The starting design was an antibody Fv modelled against a bacterial BFD-like [2Fe-2S]-binding domain-containing protein. All structures and binding effects described here were computed, and none was measured.

Target sequence: MNEAEIIEGLKVVCICKGIRRRTFLNLVAAGTRTLPELQKATGAGSGPCGGRRCTPRLQELLASLEDLGSSTAEESL

Starting design: VH: QVQLQESGGGLVQPRGSLKLSCAASGFTFSDYHMNWVRQAPGKGLEWVARINKKSKSYATYYADSVRDRFTISRDDSQSMLYLQMNNLKTEDTGIYYCVRFGFGAYGDYWGQGTTLTVSS VL: DIQLTQSPSSLAVSAGEKVTMNCKSSQNVYSAYYLLNLLAWYRQKPGQSPKLLIYWASNRASGVPDRFTGSGSGTDFTLTISSVQAEDLAVYYCKQYHSLHTFGGGTKLEIK

Predicted structure:
């Protein structure tokens, strides 16, 4: 795993709960498939912001998985 | 229940043209990427083409073996997937499957196939 | 262009035996952006359309018996059937979708 990939996984997606991107990705890899499931498993969306900032980011992450197989190997970085 | 039914296969001469159809039911067609996968007689599977769902702007992708000869398209109002095949070659002979791609872009439902034979 | 090589090309076993088959890719099919191995396994019984068995290398699709186990990462992947049944007579295909879509050549499983 290169330096850029490590930094990307460490980025905080849910600021109110301090939940990093790699936490959500590990749940997706284990079979978690929906926004409500991700929220239940992590506590995302339950903080003072009510999920206002992280919910769109999680929706975008889940939607981006539909792009798999549509690009060259370069885009998978 | 999800159903995919291909049609339009047949016997065509080399350099000929043919259009395949796939009728979809049992799901909201516009919410899914759709694909064609083929299988030559006695051989393995080969992905042919993909057309993305409406929310991904209907983007299209092709295997190198069919690029510029085949055109994938869809009609969401009729829940139909199409494959226009031009300049056909004998190596295009096979069973053509309509395939729905689910979450994570893997093929979760396959039709029964329609057979194309390209022979002089 | 990513090539998948499956081995063995065919094998025959008795019911109840353990079967292992391999899929090797010419390039890494791991997405570090998603933390996923973008590899799936399909089963095609005689005269039937393929059916999905395994996605993301190790996740069983709905309705797939737990005797089917996918494993491996990066370039080397394995499908294991822990106790083969007569209905497992089929050709098994791996597929990558890291860069477009490519199938392996298949492994034919026969039951004695």
């Amino acid at each position: 795993m290169n330096e850029a990939e490590i930094i990307e996984g460490l980025k905080v997606v849910c600021i109110c709960k301090g939940i990093r991107r790699r936490t959500f990705l590990n749940l997706v890899a284990a079979g978690t498939r929906t926004l409500p499931e991700l929220q239940k498993a992590t506590g995302a969306g339950s903080g003072p912001c009510g999920g206002r900032r992280c919910t769109p980011r999680l929706q975008e992450l889940l939607a981006s998985l539909e792009d798999l197989g549509s690009s060259t190997a370069e885009e998978s970085l | 229940q999800v159903q995919l039914q291909e049609s339009g296969g047949g016997l065509v001469q080399p350099r000929g043209s043919l259009k395949l159809s796939c009728a979809a039911s049992g799901f909201t067609f516009s919410d899914y990427h759709m694909n064609w996968v083929r299988q030559a007689p006695g051989k393995g599977l080969e992905w042919v083409a993909r057309i993305n769902k409406k929310s991904k702007s209907y983007a299209t992708y092709y295997a190198d073996s069919v690029r510029d000869r085949f055109t994938i398209s869809r009609d969401d109002s009729q829940s139909m997937l199409y494959l226009q095949m031009n300049n056909l070659k004998t190596e295009d002979t096979g069973i053509y499957y309509c395939v729905r791609f689910g979450f994570g872009a893997y093929g979760d439902y396959w039709g029964q196939g329609t057979t194309l034979t390209v022979s002089s | 262009d990513i090539q998948l090589t499956q081995s063995p090309s065919s094998l025959a076993v008795s019911a109840g035996e353990k079967v292992t088959m391999n899929c090797k890719s010419s390039q890494n099919v791991y997405s570090a952006y998603y933390l996923l191995n973008l590899l799936a396994w399909y089963r095609q019984k005689p005269g039937q359309s393929p059916k999905l068995l395994i996605y993301w290398a190790s996740n069983r699709a709905s309705g797939v018996p737990d005797r089917f186990t996918g494993s491996g990462s990066g370039t080397d992947f394995t499908l294991t059937i822990s106790s083969v049944q007569a209905e497992d007579l089929a050709v098994y295909y791996c597929k990558q979708y890291h860069s477009l879509h490519t199938f392996g050549g298949g492994t034919k499983l026969e039951i004695k």

Numbering is sequential along each chain; antibody residues carry VH or VL, and the others belong to the target. CDR-L1 lay across the target's helices, with VL Y33 by E8 and R21, VL L35 on R22 and L25, and VL Y34 among L61, S64, L65 and L68. CDR-L3 followed the backbone around G69 and S71, while VH K53 and VH K56 formed salt bridges with E66 and D67.

With VH F103V + VL L38F, predicted binding was weaker than for the starting design. In CDR-H3, VH F103 had rested on R33, L62 and L65, and VL L38 had touched L68. Valine shortens one hydrophobic side chain and phenylalanine enlarges the other, but the variant could not be placed reliably, so the cause remained open.

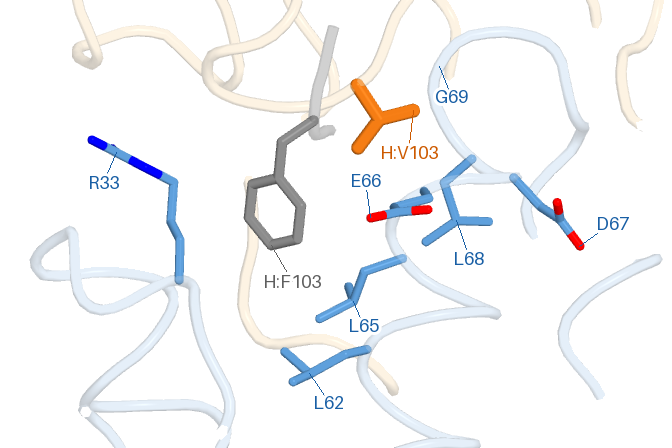
VH F103V near target R33, L62 and L65 to G69, with the old side chain gray, the new one orange and target residues blue. Here and below, any dashes link polar atoms that lie close in one sampled model; the description keeps to bonds found in a majority of the models.

VL Y97H, in CDR-L3, came out ahead in the prediction and became the current lead. Like tyrosine, histidine packed against L68 and kept a backbone hydrogen bond with G69. Elsewhere, VH Y106 gained a hydrogen bond to R33. The smaller ring may have let the loops settle differently, though its own contacts did not explain the gain.

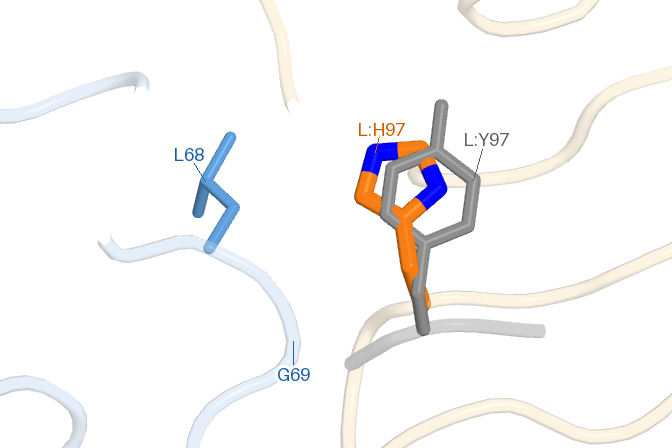
VL Y97H beside target L68 and G69.

Predicted affinity was far lower with VL L35D + VL L100T. The two leucines had covered R22 and L25, and S70, respectively. Aspartate might pair with an arginine, but it offers L25 no hydrophobic surface, and threonine is smaller and more polar than leucine. Lost packing was plausible, although no dependable pose emerged to support it.

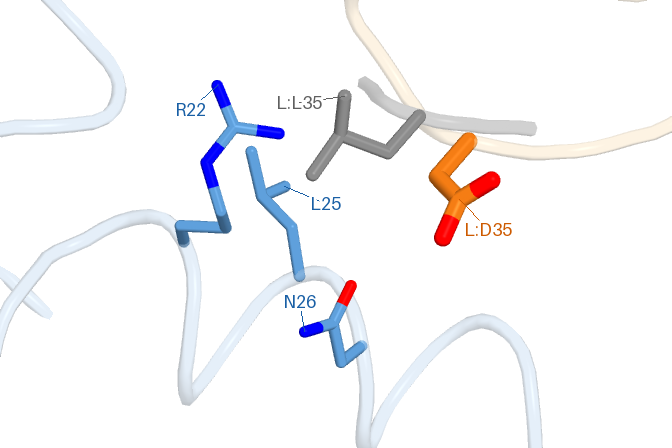
VL L35D with target R22, L25 and N26.

VL Y34L left predicted binding about the same. The tyrosine had hydrogen-bonded to S64 and touched L25, L61, S64, L65 and L68. Leucine retained only L65 and L68, while VL Y33 picked up S64 and VL W56 picked up L65. Hydrophobic contact, helped by neighbors, apparently sufficed without the hydroxyl. The current lead kept its tyrosine.

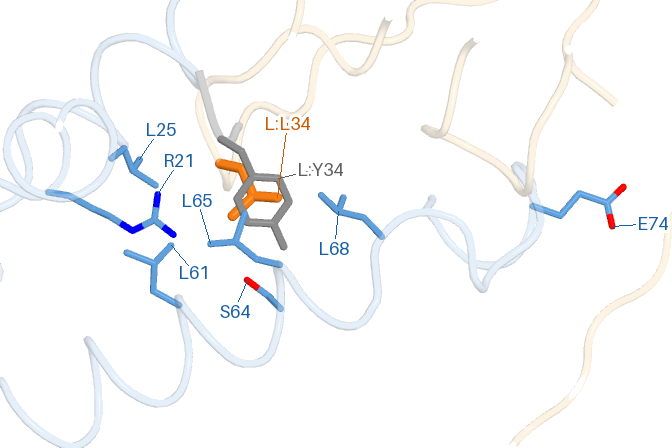
VL Y34L among target residues including L25, L61, S64, L65 and L68.

VL Y34G + VL L38I was predicted to destabilize the complex relative to the current lead. Glycine removed the side chain that had filled the leucine-rich patch, and isoleucine changed the shape of a neighbor touching L68. Emptying the patch could have been costly, but the variant's placement was uncertain and the two effects were inseparable.

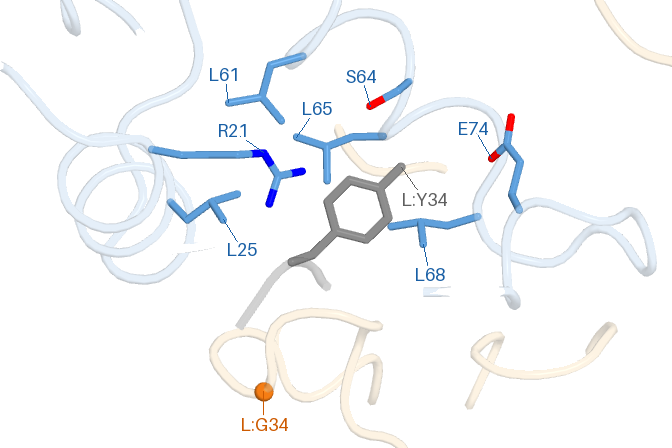
VL Y34G laid onto the earlier design's pose, near target L25, L61, S64, L65 and L68.

For VL N59Q, in CDR-L2, predicted affinity was essentially unchanged. The longer amide preserved the hydrogen bond to the A29 backbone and added packing on A29 and A30. The bond from VH Y106 to R33 disappeared, however, perhaps offsetting that gain, and the mutation was not kept.

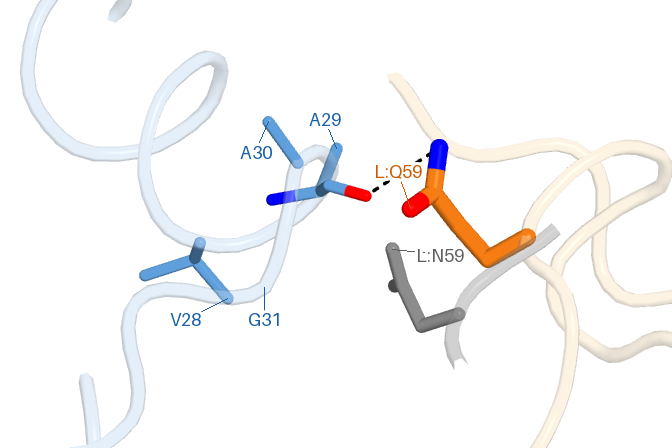
VL N59Q beside target V28 to G31.

VH Y106R + VL A32G made predicted binding far stronger, and this variant took over as the current lead. In CDR-H3, the tyrosine's hydrogen bond to R33 gave way to an arginine that packed against E66 and formed a salt bridge with it. In CDR-L1, alanine had rested on E5, whereas glycine only grazed M1 and E5. The pose also shifted: VH H33 moved from E66 to D67, S70 and S71, and VH R50 released the E66 and L68 backbone. A positive charge suits this acidic stretch, but either mutation could have contributed.

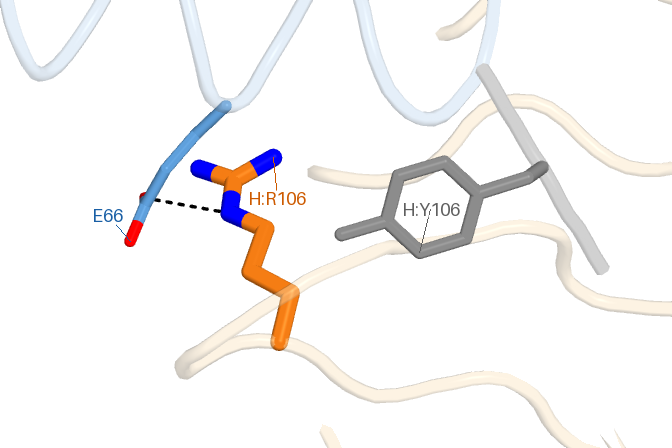
VH Y106R at target E66, with the old binder laid onto the new pose.

VH H33G + VL H98Y raised predicted affinity, and both mutations were carried into a new current lead. Glycine in CDR-H1 gave up the histidine's hydrogen bond to D67 and its packing on S70 and S71. In CDR-L3, tyrosine still rested on A73 and now made backbone hydrogen bonds with A73 and E74. VH R50 also reached the S70 backbone and E75. Together, the changes may have seated the target's C-terminal stretch more snugly.

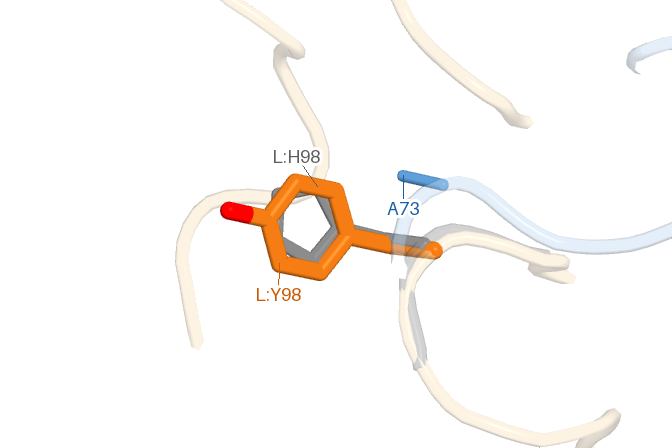
VL H98Y against target A73.

VH N52K, in CDR-H2, came out far behind in the prediction. Asparagine had hydrogen-bonded to E75, while lysine merely brushed D67 and S70. The pose moved, and VH R50 exchanged its contacts with S70, S71 and E75 for a salt bridge with D67. Despite the acidic surroundings, a short amide seemed to fit here better than a long cation.

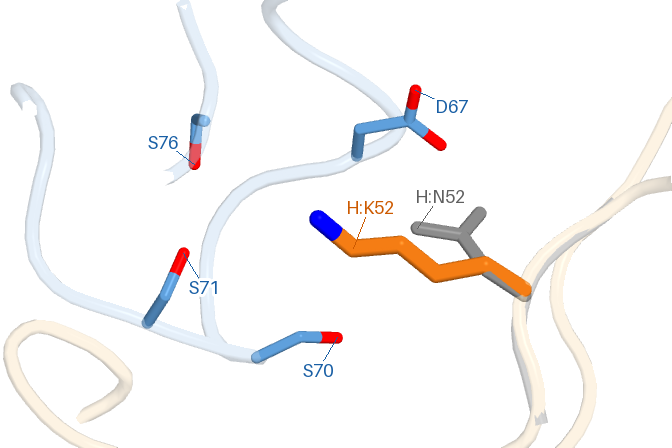
VH N52K near target D67, S70, S71 and S76, with the old binder laid onto the new pose.

VH A105S, in CDR-H3, made no appreciable difference to predicted binding. Serine kept the alanine's backbone hydrogen bond to E66 and added a side-chain bond to it. Such a bond may do little more than replace one to water. Alanine stayed in the current lead.

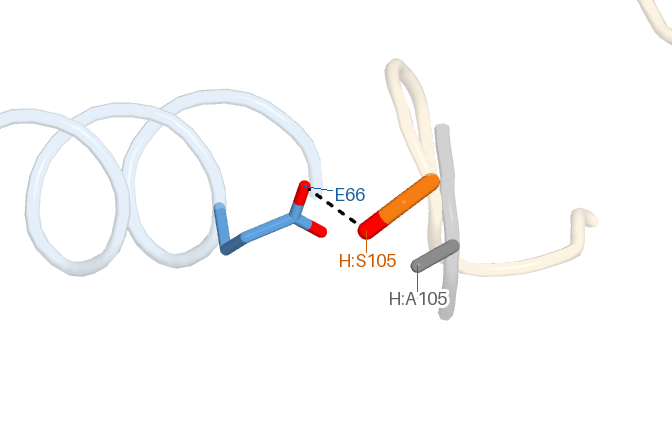
VH A105S beside target E66.

Predicted affinity fell with VH G33H + VL H101P. The restored histidine again bonded to D67 and touched S70, while proline lost the contact that VL H101 had made with T72. VH R50 let go of the S70 backbone and E75, and VL S99 lost its hydrogen bond to E74. Crowding by histidine, or stiffening of CDR-L3 by proline, might have loosened this region.

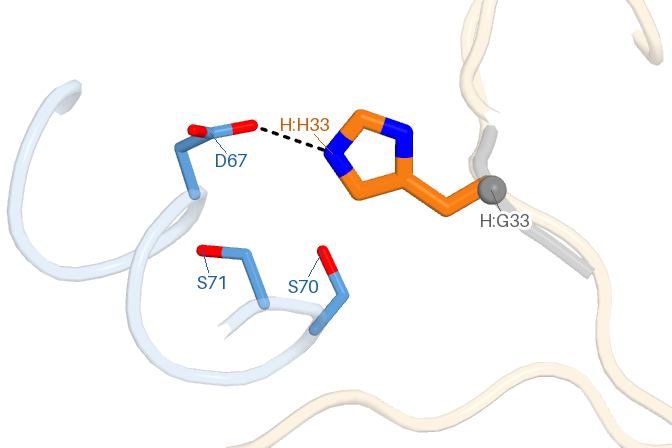
VH G33H near target D67, S70 and S71.

VL Y33R gave weaker predicted binding. The tyrosine had lain against E5 and E8, with its backbone bonded to R21. Arginine preserved that bond, formed a salt bridge with E8 and reached the S76 backbone, but lost E5 and brought a positive charge close to R21. Repulsion and the missing ring probably outweighed the new polar contacts.

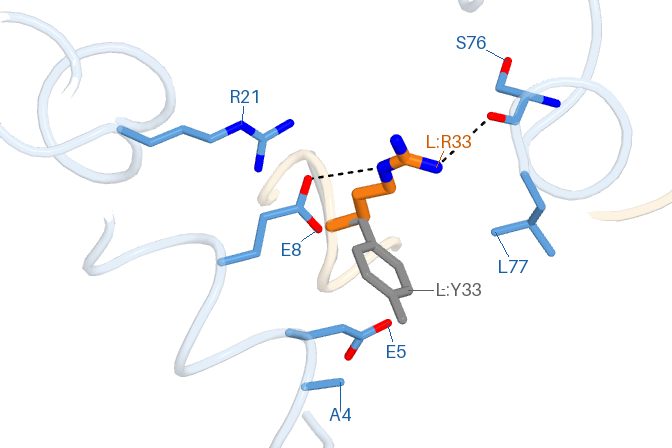
VL Y33R among target residues including E5, E8, R21 and S76.

VH N52K + VH A105S was predicted to destabilize the complex greatly. Lysine again forfeited the hydrogen bond to E75, only skimming it and S70, and this time serine held no lasting contact with E66. VL Y98 and VL S99 also lost contacts with E74. Given the two single mutations, lysine was the likely cause, and serine did not rescue it.

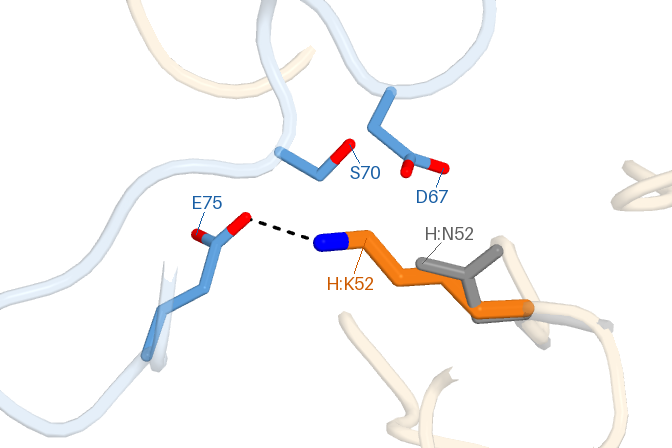
VH N52K near target D67, S70 and E75, with the old binder laid onto the new pose.

With VH F101L + VL N59Q, predicted binding was much weaker. The CDR-H3 phenylalanine had only lightly touched G69 and S70, and leucine made no stable contact. VL N59, which in the current lead bonded to R33, became a glutamine facing A29 and A30. The pose shifted, returning VH R50 to the E66 and L68 backbone. The ring may have supported the loop's shape, but glutamine had been tolerated only in an earlier pose, so neither mutation could be singled out.

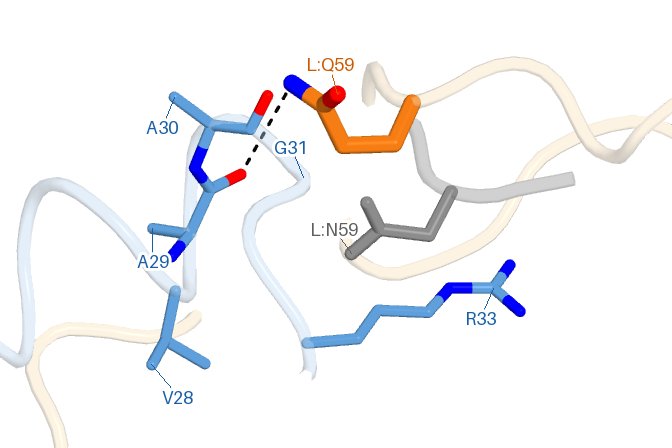
VL N59Q near target V28 to G31 and R33.

VH G107K + VL N59L fell behind the current lead in the prediction. Neither glycine nor lysine at this CDR-H3 position engaged the target consistently. Leucine, whose side chain cannot hydrogen-bond, exchanged the bond to R33 for packing on G31. CDR-L3 also lost contacts with A73 and E74, suggesting a disturbance beyond the mutated sites.

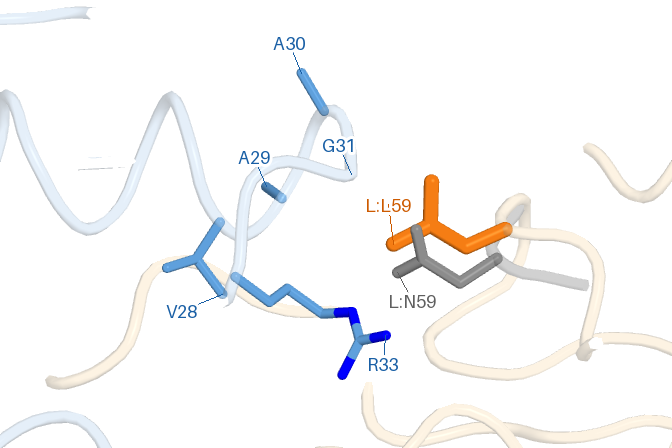
VL N59L near target V28 to G31 and R33.

VH G107K alone lowered predicted affinity sharply. The position still had no persistent target contact, yet VH R50 lost its hold on S70, S71 and E75. The effect was presumably indirect, with glycine allowing a loop shape or close fit that lysine could not. Why the preceding pair suffered less was unclear from the contacts.

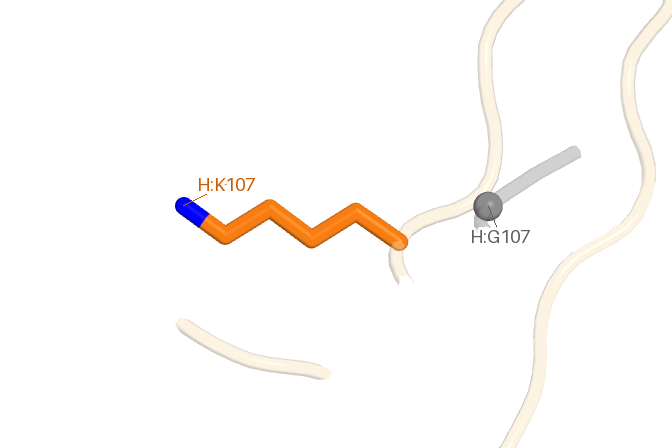
VH G107K, with no target residue close enough to be drawn.

The best design overall therefore combined VH H33G + VH Y106R + VL A32G + VL Y97H + VL H98Y. Its predicted binding was far stronger than that of the starting design, and its interface was modelled with confidence.

Final design: VH: QVQLQESGGGLVQPRGSLKLSCAASGFTFSDYGMNWVRQAPGKGLEWVARINKKSKSYATYYADSVRDRFTISRDDSQSMLYLQMNNLKTEDTGIYYCVRFGFGARGDYWGQGTTLTVSS VL: DIQLTQSPSSLAVSAGEKVTMNCKSSQNVYSGYYLLNLLAWYRQKPGQSPKLLIYWASNRASGVPDRFTGSGSGTDFTLTISSVQAEDLAVYYCKQHYSLHTFGGGTKLEIK

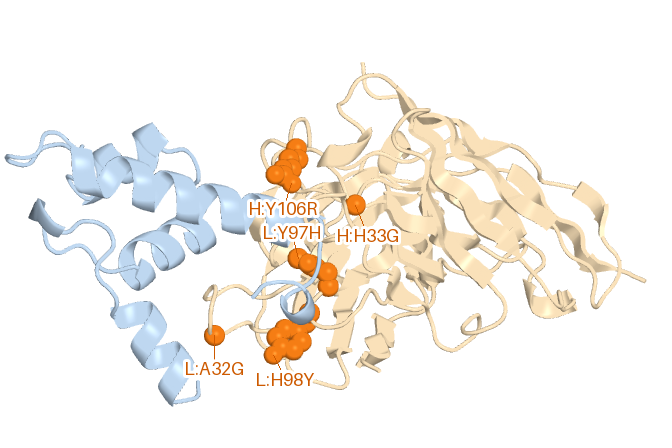
The whole final complex, with the target pale blue, the binder pale orange and side chains that differ from the start as orange spheres.

Against this target, the predictions favored hydrophobic cover on the helices, with VL L35 on L25, VL L36 on A29, VL W56 on V28 and L65, and VL Y34 and VL L38 on L68. Leucine could stand in for VL Y34 in an earlier lead, while the neutral ring of VL Y33 suited the mixed charges of E8 and R21.

The acidic stretch was met by positive and polar side chains. In the final model, VH R106 packed on E66 and joined VH K53 in salt bridges with D67, while VH R50 and the short amide of VH N52 held E75. VL H97 and VL Y98 made backbone hydrogen bonds with the C-terminal stretch, and VL Y55 and VL N59 bonded to R33. Glycines at VH 33 and VL 32 belonged to the favored design, though each arrived with another mutation.

The predictions disfavored lysine at VH 52 or VH 107, arginine at VL 33 and, less certainly, paired mutations that stripped hydrophobic side chains from the interface. They favored added charge or hydrogen bonds only where the surrounding fit accommodated them.